# Mutations at the interface between a nanobody and an actinomycete carrier domain

The target was a carrier domain-containing protein from Actinomycetes, possibly represented here by a single domain. The binder was a 122-residue nanobody.

Target sequence: MDHTDGVVLAAIRAHATAILPDLAPADIVPERTLAELGLNSVDRSEVVTNVMDDLDVLVPITEFRQAMPVAELVVLFERYR

Starting nanobody sequence: EVQLVESGGGVVQPGGSLRLSCAASGFTIENDFLYWYRQAAGIERELIASILLGGKIIYVDSVKGRFTISRDNSENTMYLQMNSLRAEDTGLYYCARALGLSDDDEPPELYWGQGTLVTVSS

Structure prediction before any mutation:
Amino acid sequence: MDHTDGVVLAAIRAHATAILPDLAPADIVPERTLAELGLNSVDRSEVVTNVMDDLDVLVPITEFRQAMPVAELVVLFERYR
Amino acid sequence: EVQLVESGGGVVQPGGSLRLSCAASGFTIENDFLYWYRQAAGIERELIASILLGGKIIYVDSVKGRFTISRDNSENTMYLQMNSLRAEDTGLYYCARALGLSDDDEPPELYWGQGTLVTVSS
């Protein structure tokens, strides 16, 4: 069991659901993208900014793409921790 | 046209300070993602500090406590105050901006300045 993956995933879920309140944390599964879940580019910019702030890590904005599944977002944030 | 012009670089002794400026034109800095990068000889550009959405400021560990990023919206200018400078801080310093994440599969576009040289030497 990898608690590190849980921390990043929990942050993504918290910030995504704060923006889209009809979205349940359980809907945010590793194989789906935030765009597929209904977050537009402004929403996703807010999510990644807030996750960076929560973790106190700086990820270059050029690393992020629309088609990136949540699992890849977790890996990306972990790379810069 | 969008332009970023860095200034304030120079030669300084270890332990010294410099303040870099990034003057923007063609866009308003208050609503954009703003970055400072640096590039030492033979190395790829390194992101060191940012002002992100909502004014959140984040630094990489190597500059925390020594560098302070800020902006003056009335002058449309971003700054980097660099204190306690070390030889390892030597490099070409660039400001950059992005509008945010993109709505397609392309990476976000960064708009760059020309850079300003900082040399920290005894």
């Amino acid at each position: 069991m990898d608690h590190t993956d849980g921390v990043v995933l929990a942050a993504i879920r918290a910030h995504a659901t704060a923006i889209l309140p009809d979205l349940a944390p359980a809907d945010i599964v590793p194989e789906r993208t935030l765009a597929e879940l209904g977050l537009n580019s402004v929403d996703r910019s807010e999510v990644v900014t807030n996750v960076m702030d929560d973790l106190d890590v700086l990820v270059p904005i050029t690393e992020f793409r629309q088609a990136m599944p949540v699992a890849e977002l977790v890996v990306l944030f972990e790379r810069y921790r | 046209e969008v332009q970023l012009v860095e200034s304030g670089g120079g030669v300084v002794q270890p332990g010294g300070s410099l303040r870099l400026s990034c003057a923007a034109s063609g866009f308003t800095i208050e609503n954009d993602f703003l970055y400072w990068y640096r590039q030492a000889a033979g190395i790829e550009r390194e992101l060191i500090a940012s002002i992100l959405l909502g004014g959140k400021i984040i630094y990489v560990d190597s500059v925390k406590g020594r560098f302070t990023i800020s902006r003056d919206n009335s002058e449309n200018t971003m700054y980097l105050q660099m204190n306690s400078l070390r030889a390892e801080d030597t490099g070409l310093y660039y400001c950059a901006r992005a509008l945010g994440l993109s709505d397609d599969d392309e990476p976000p576009e960064l708009y760059w300045g020309q850079g300003t040289l900082v040399t920290v030497s005894s």

The site comprised a largely helical stretch from target Ser41 to Asp53 and the following segment through Ala67, mostly loop apart from Ile61 and Thr62. Numbering is sequential along each chain and follows no antibody scheme.

All structures were computed models, and the effects on binding were predicted from them rather than measured. Each variant carried mutations in the nanobody and was compared with the working design, the best sequence up to that point.

## The binder loops around target Ser45, Leu58 and Ile61

Leu101Phe changed a CDR3 leucine that lay against target Arg44, Ser45, Val48, Ile61 and Phe64 and hydrogen-bonded to Ser45 through its backbone. The variant was predicted to bind worse than the starting design. Its complex could not be modeled with confidence, but a rigid ring may fit this hollow less well than a branched aliphatic chain.

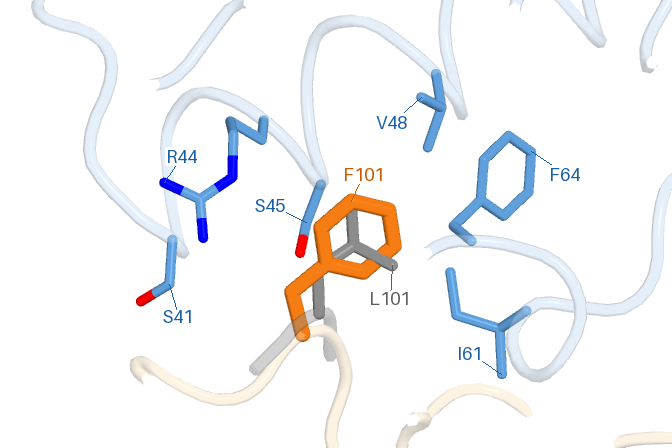
Leu101Phe is shown with the old side chain in gray, the new one in orange and target residues, including Arg44, Val48 and Phe64, in blue. In every panel, a dashed line is a polar contact in that particular model; the text goes by what most predictions agree on, which may be fewer bonds.

Ser50Asp replaced a CDR2 serine that touched target Leu58. The predicted effect was negative. No reliable binding geometry emerged, although placing a carboxylate beside leucine would plausibly strip water from the charge without offering it a partner.

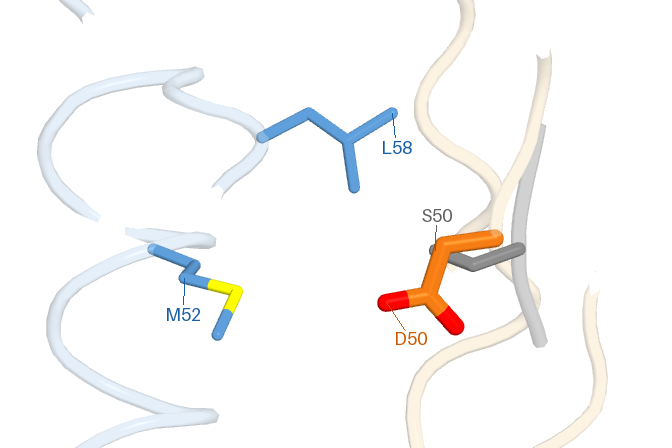
Ser50Asp is shown with target Met52 and Leu58.

Ala98Leu enlarged a CDR3 residue that only grazed target Ile61. This mutation was expected to reduce affinity greatly. The resulting pose was uncertain, and one possibility is that there was too little room for leucine at the base of the loop.

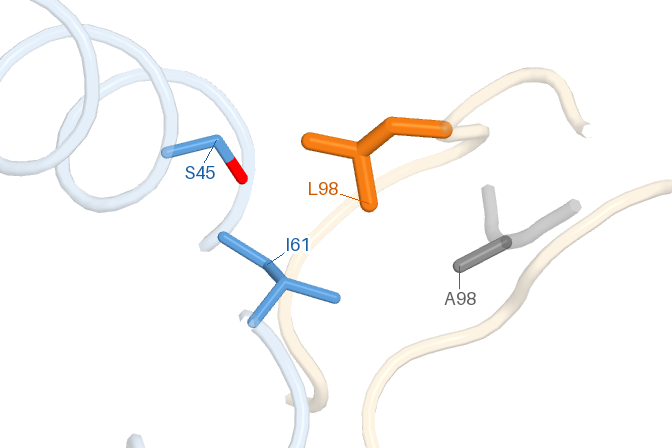
Ala98Leu appears with target Ser45 and Ile61.

Asp103Phe removed a CDR3 aspartate that hydrogen-bonded to both the side chain and backbone of target Ser41. The variant was predicted to bind worse. Its contacts could not be assigned reliably, but a phenyl ring cannot reproduce the hydrogen bonds of a carboxylate.

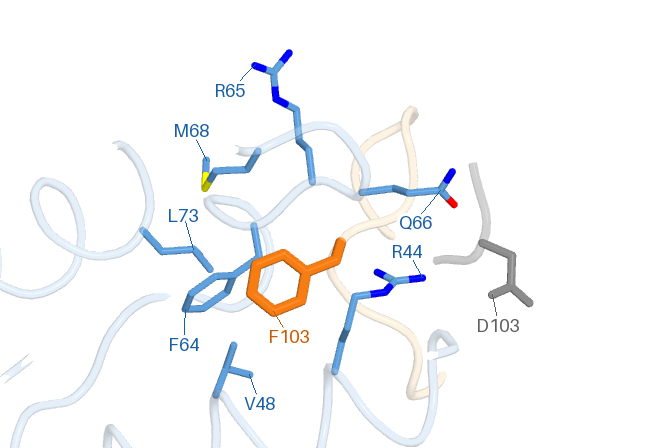
The Asp103Phe variant is laid onto the earlier design's pose, with target Arg44, Phe64 and Gln66 among the residues drawn.

Phe33His altered the CDR1 ring that rested on target Ser45 and Ile61. The predicted effect was strongly negative. No dependable complex was obtained; the smaller, more polar imidazole was probably a poor cover for the isoleucine.

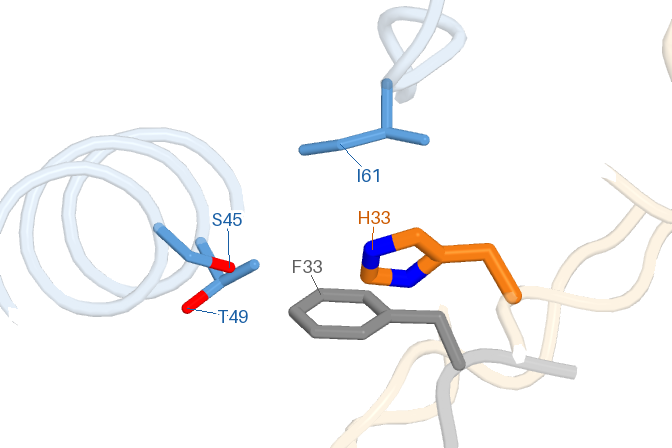
Phe33His is shown with target Ser45, Thr49 and Ile61.

Tyr35Phe, Leu52Tyr and Pro108Gly were introduced together. Binder Tyr35 and Pro108 had contacted target Ile61, while Leu52 had lain against target Thr49 and Met52. The combination was predicted to bind much worse and could not be placed confidently. A lost hydroxyl, added bulk in CDR2 or a more flexible CDR3 could each have contributed.

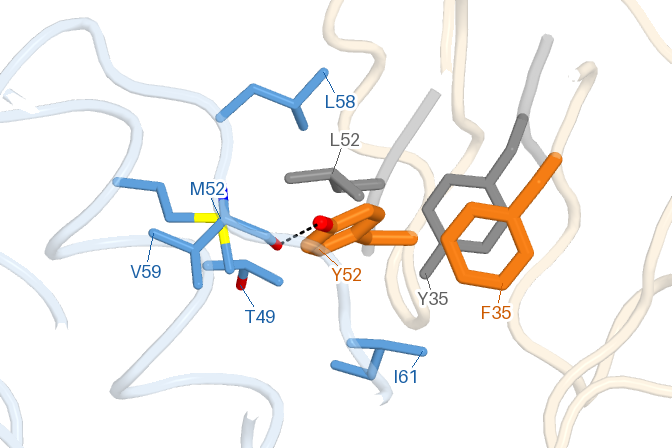
Leu52Tyr and Tyr35Phe appear with target residues including Thr49, Met52 and Ile61.

## CDR2 along the target helix

Leu52Ile, Asp104Thr and Pro108Ser changed, respectively, the residues that touched target Thr49 and Met52, made a backbone hydrogen bond to target Gln66, and met target Ile61. The set was expected to reduce affinity, so the starting sequence remained the working design. Ile52 and Thr104 preserved the earlier contacts, whereas Ser108 only brushed target Ile61 and Thr62. Target Thr49 gained contact with binder Phe33 and lost it with binder Lys56. Weaker packing at position 108 was a plausible cause, though not an isolated one.

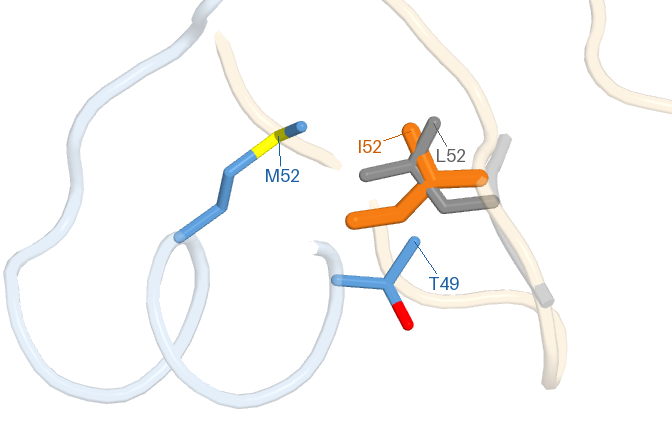
Leu52Ile is shown with target Thr49 and Met52.

Gly54Phe added a side chain at a CDR2 position with no persistent target contact. The predicted effect was positive, and the variant became the working design. The new ring lay against target Glu46, probably extending coverage of the helix enough to outweigh the loss of the backbone hydrogen bond from binder Asp104 to target Gln66.

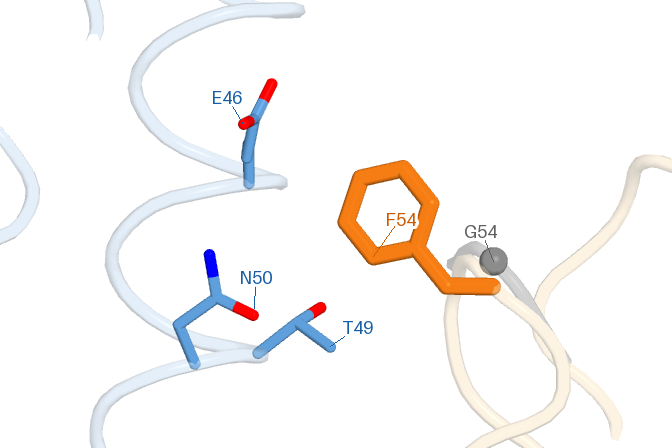
Gly54Phe appears with target Glu46, Thr49 and Asn50.

## CDR3 and CDR1 between the helix and target Ile61

Leu101Phe was next made in the Phe54 background, where the leucine still contacted target Arg44, Ser45, Val48, Ile61 and Phe64. It was again expected to reduce affinity. The ring reached the same residues, but the backbone hydrogen bond to target Ser45 disappeared, while binder Asp103 gained one to target Gln66. The larger side chain may have displaced the loop from its preferred position.

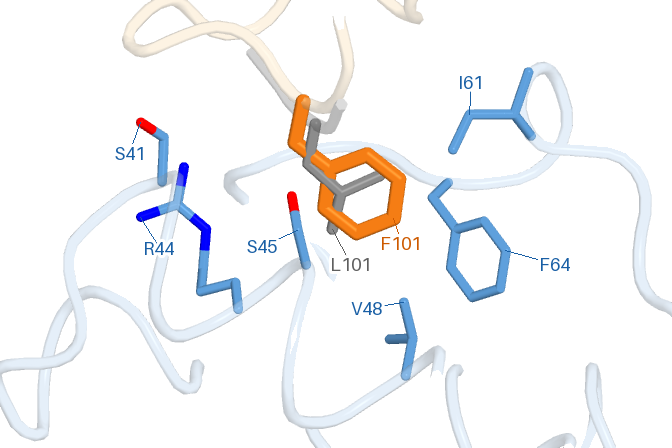
Leu101Phe is shown with target residues including Ser45, Val48 and Ile61.

Gly100Leu, Asp103Leu and Pro108Leu were combined in CDR3. The glycine had grazed target Ser45 and Ile61, the aspartate had hydrogen-bonded to target Ser41, and the proline had rested on target Ile61. The variant was predicted to bind far worse. Its pose was unresolved, but removing a polar contact together with two residues that shape the backbone may have reorganized the loop.

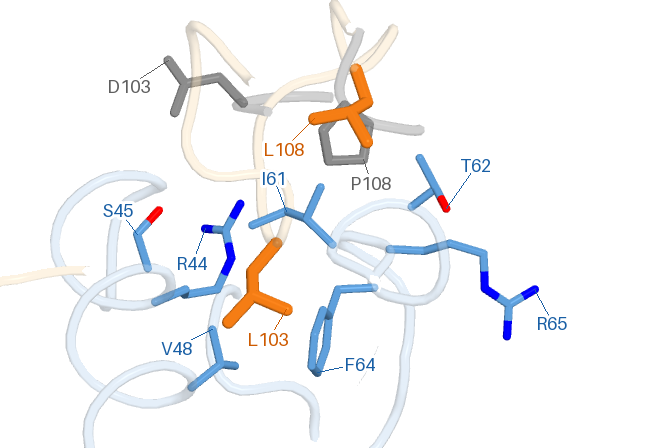
Asp103Leu and Pro108Leu are shown with the variant laid onto the earlier design's pose, alongside target residues including Arg44, Ile61 and Thr62.

Gly100Pro changed only the glycine that lightly contacted target Ser45 and Ile61. The predicted effect was negative. Proline retained just a marginal contact with Ser45. Binder Asp103 gained a salt bridge to target Arg44 and a backbone hydrogen bond to Gln66, but binder Phe33, Leu53 and Leu101 lost their packing against target Ser45, Glu46 and Val48, respectively. A constrained backbone may have loosened the fit along the helix.

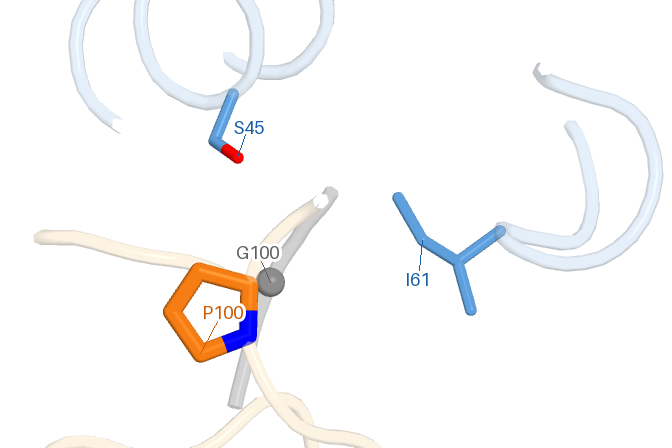
Gly100Pro appears with target Ser45 and Ile61.

Asp103Gly deleted the side chain that hydrogen-bonded to target Ser41. This variant was predicted to bind worse. Glycine made only faint contact with target Ser41, Arg44 and Gln66. Since both a small and a bulky replacement had fared poorly, loss of the carboxylate was a likelier explanation than size.

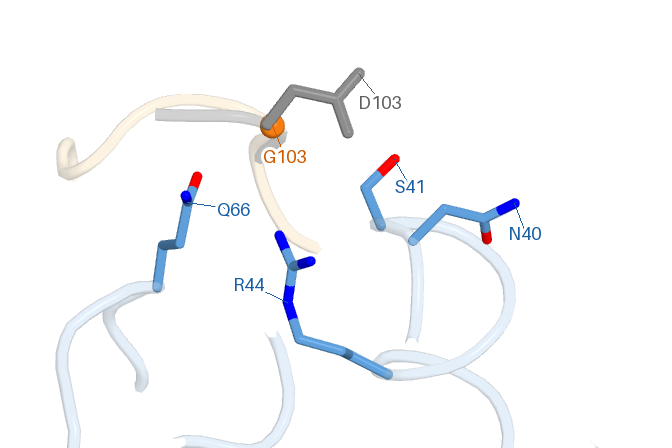
Asp103Gly is shown with target Asn40, Ser41, Arg44 and Gln66.

Phe33Leu exchanged the ring spanning target Ser45 and Ile61 for an aliphatic chain. The mutation was expected to reduce affinity. Leucine reached only Ile61, although binder Asp104 recovered its backbone hydrogen bond to target Gln66. Together with the histidine result, this suggested that both the reach and the nonpolar character of phenylalanine mattered.

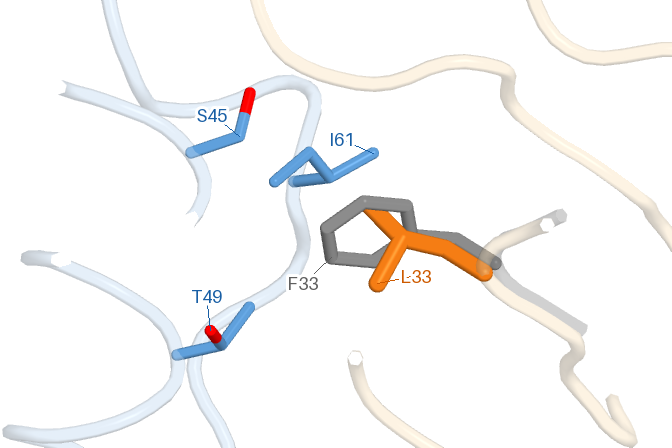
Phe33Leu appears with target Ser45, Thr49 and Ile61.

Ala98Ser added a hydroxyl to the alanine at the edge of target Ile61. It was expected to enhance affinity and joined Phe54 in the working design. Serine touched Ile61 just as lightly, so the contacts did not explain the gain.

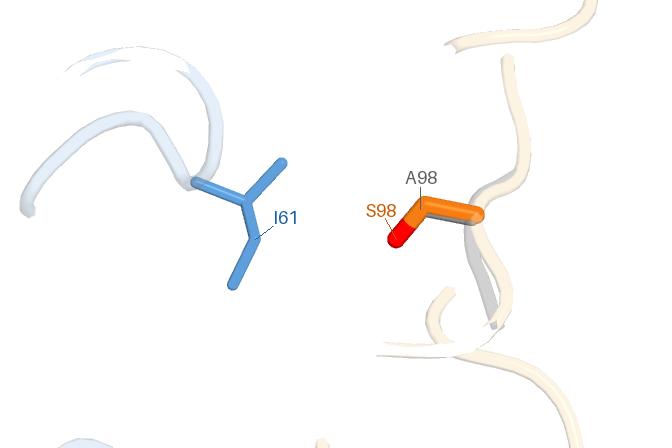
Ala98Ser is shown with target Ile61.

## The target surface from Asp53 to Ala67

Ser50Met, Lys56Glu and Leu101Phe were made together. Binder Ser50 had touched target Leu58, and Leu101 had occupied its hollow beside target Val48 and Phe64. Binder Lys56 had lain against target Thr49 and Asp53, with a hydrogen bond to Asn50 and a salt bridge to Asp53. The predicted effect was strongly negative, and no trustworthy pose was found. Glutamate would probably repel target Asp53, but its share could not be separated from those of the methionine and the already unfavorable Phe101.

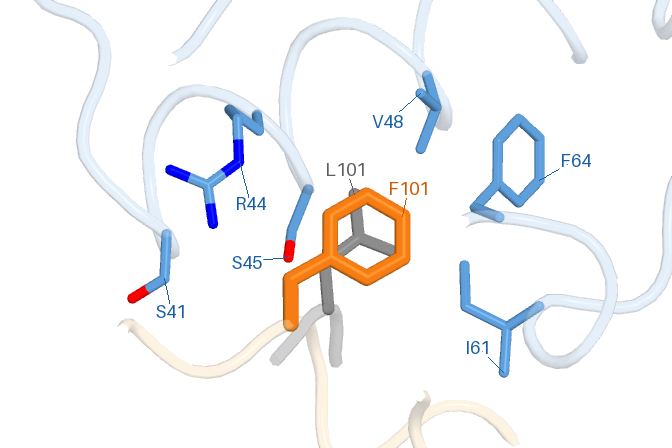
Leu101Phe appears with target residues including Arg44, Ser45 and Phe64.

Ile58Arg, Asp103Leu and Asp104Ser replaced an isoleucine that contacted target Met52, Val57 and Leu58, an aspartate bonded to target Ser41, and another that skimmed target Gln66. The variant was predicted to bind much worse. Its geometry remained uncertain; a charge on a nonpolar patch and the missing Asp103 carboxylate were both possible causes.

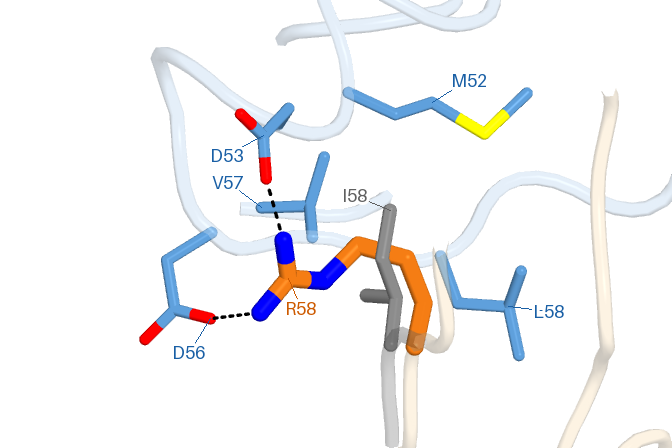
Ile58Arg is shown with target residues including Met52, Val57 and Leu58.

Tyr35Leu, Ile58Ala and Leu99Arg replaced a tyrosine resting on target Ile61, the isoleucine against target Met52, Val57 and Leu58, and a leucine without a stable target contact. The variant was predicted to bind better and became the working design. Neither Leu35 nor Arg99 engaged the target consistently, and Ala58 touched only target Leu58. Binder Phe54 gained contact with target Thr49, while binder Leu101 lost contact with target Ile61. Smaller side chains may have let the nanobody settle differently, but the contacts gave no clear explanation and no single mutation could be credited.

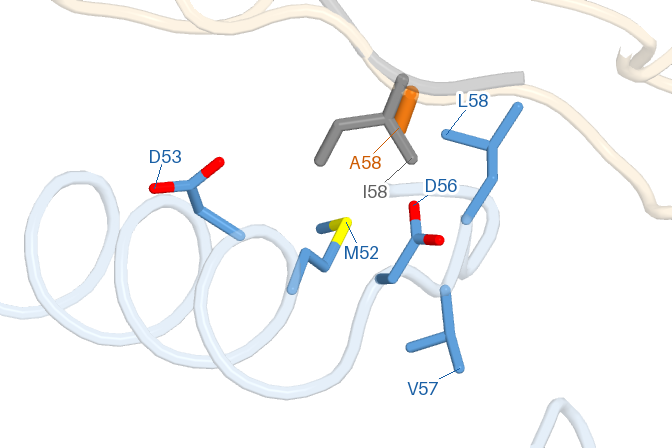
Ile58Ala is shown with target residues including Met52, Val57 and Leu58.

Pro107Asp changed a CDR3 proline that lay against target Arg65. The predicted effect was negative. Despite its complementary charge, the aspartate scarcely reached the arginine, and binder Asp105 lost its hydrogen bond to the backbone of target Ala67. Proline may have supplied both packing and a suitable loop shape.

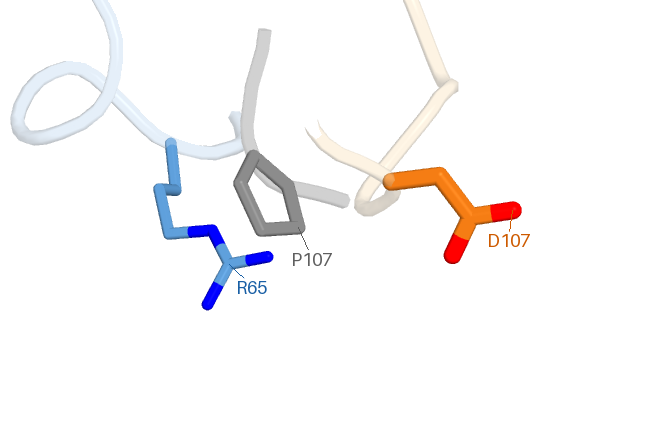
Pro107Asp appears with target Arg65, with the old binder laid onto the new pose.

Phe33Thr, Ser98Trp and Pro108Met altered three neighbors of target Ile61. The serine had touched it only lightly, while the phenylalanine had also contacted target Ser45 and the proline target Thr62. The combination was expected to reduce affinity sharply. No reliable complex was available, but loss of the ring at position 33 and added bulk at position 98 both echoed earlier unfavorable single mutations.

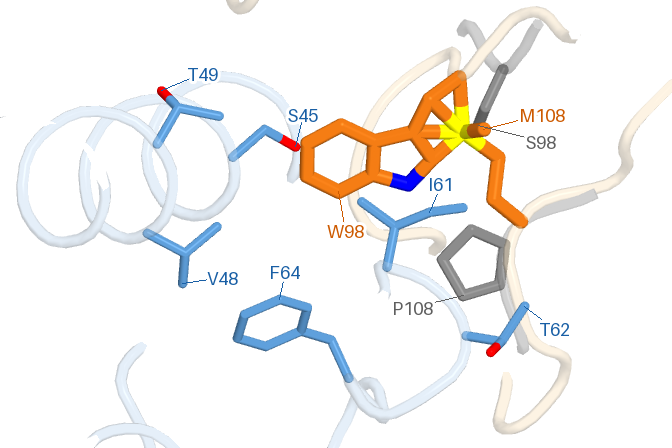
Pro108Met and Ser98Trp are shown with target residues including Ser45, Ile61 and Thr62.

## The interface as a whole

The best design carried Tyr35Leu, Gly54Phe, Ile58Ala, Ala98Ser and Leu99Arg. It was predicted to bind far better than the starting nanobody, and its interface was modeled with confidence.

Final nanobody sequence: EVQLVESGGGVVQPGGSLRLSCAASGFTIENDFLLWYRQAAGIERELIASILLFGKIAYVDSVKGRFTISRDNSENTMYLQMNSLRAEDTGLYYCARSRGLSDDDEPPELYWGQGTLVTVSS

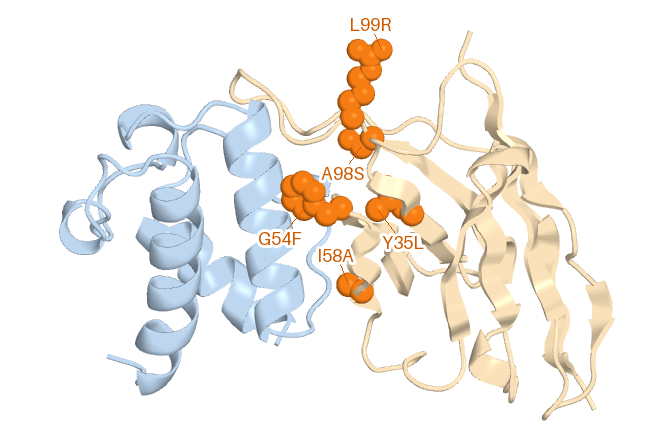
The final complex is shown with the target in pale blue, the binder in pale orange and the side chains that differ from the start as orange spheres.

The predictions favored nonpolar coverage of the target helix by binder Leu52, Leu53 and Phe54, with Phe33 spanning target Ser45 and Ile61. Beside target Val48 and Phe64, leucine was preferred to phenylalanine at binder position 101. Binder Pro107 met target Arg65, Pro108 and Leu110 covered target Ile61 and Thr62, and framework Leu47 and Val60 joined Ser50 and Ala58 around target Leu58.

Polar contacts bordered this surface. Binder position 103 favored aspartate, which engaged target Ser41 and Arg44. Binder Lys56 and Lys64 paired with target Asp53 and Asp56, respectively, although neither lysine was tested alone.

The predictions also favored a small residue at binder position 98, glycine at 100 and proline at 107. They argued against bulk at 98, a negative charge at 50, replacement of the phenyl ring at 33 and removal of the carboxylate at 103.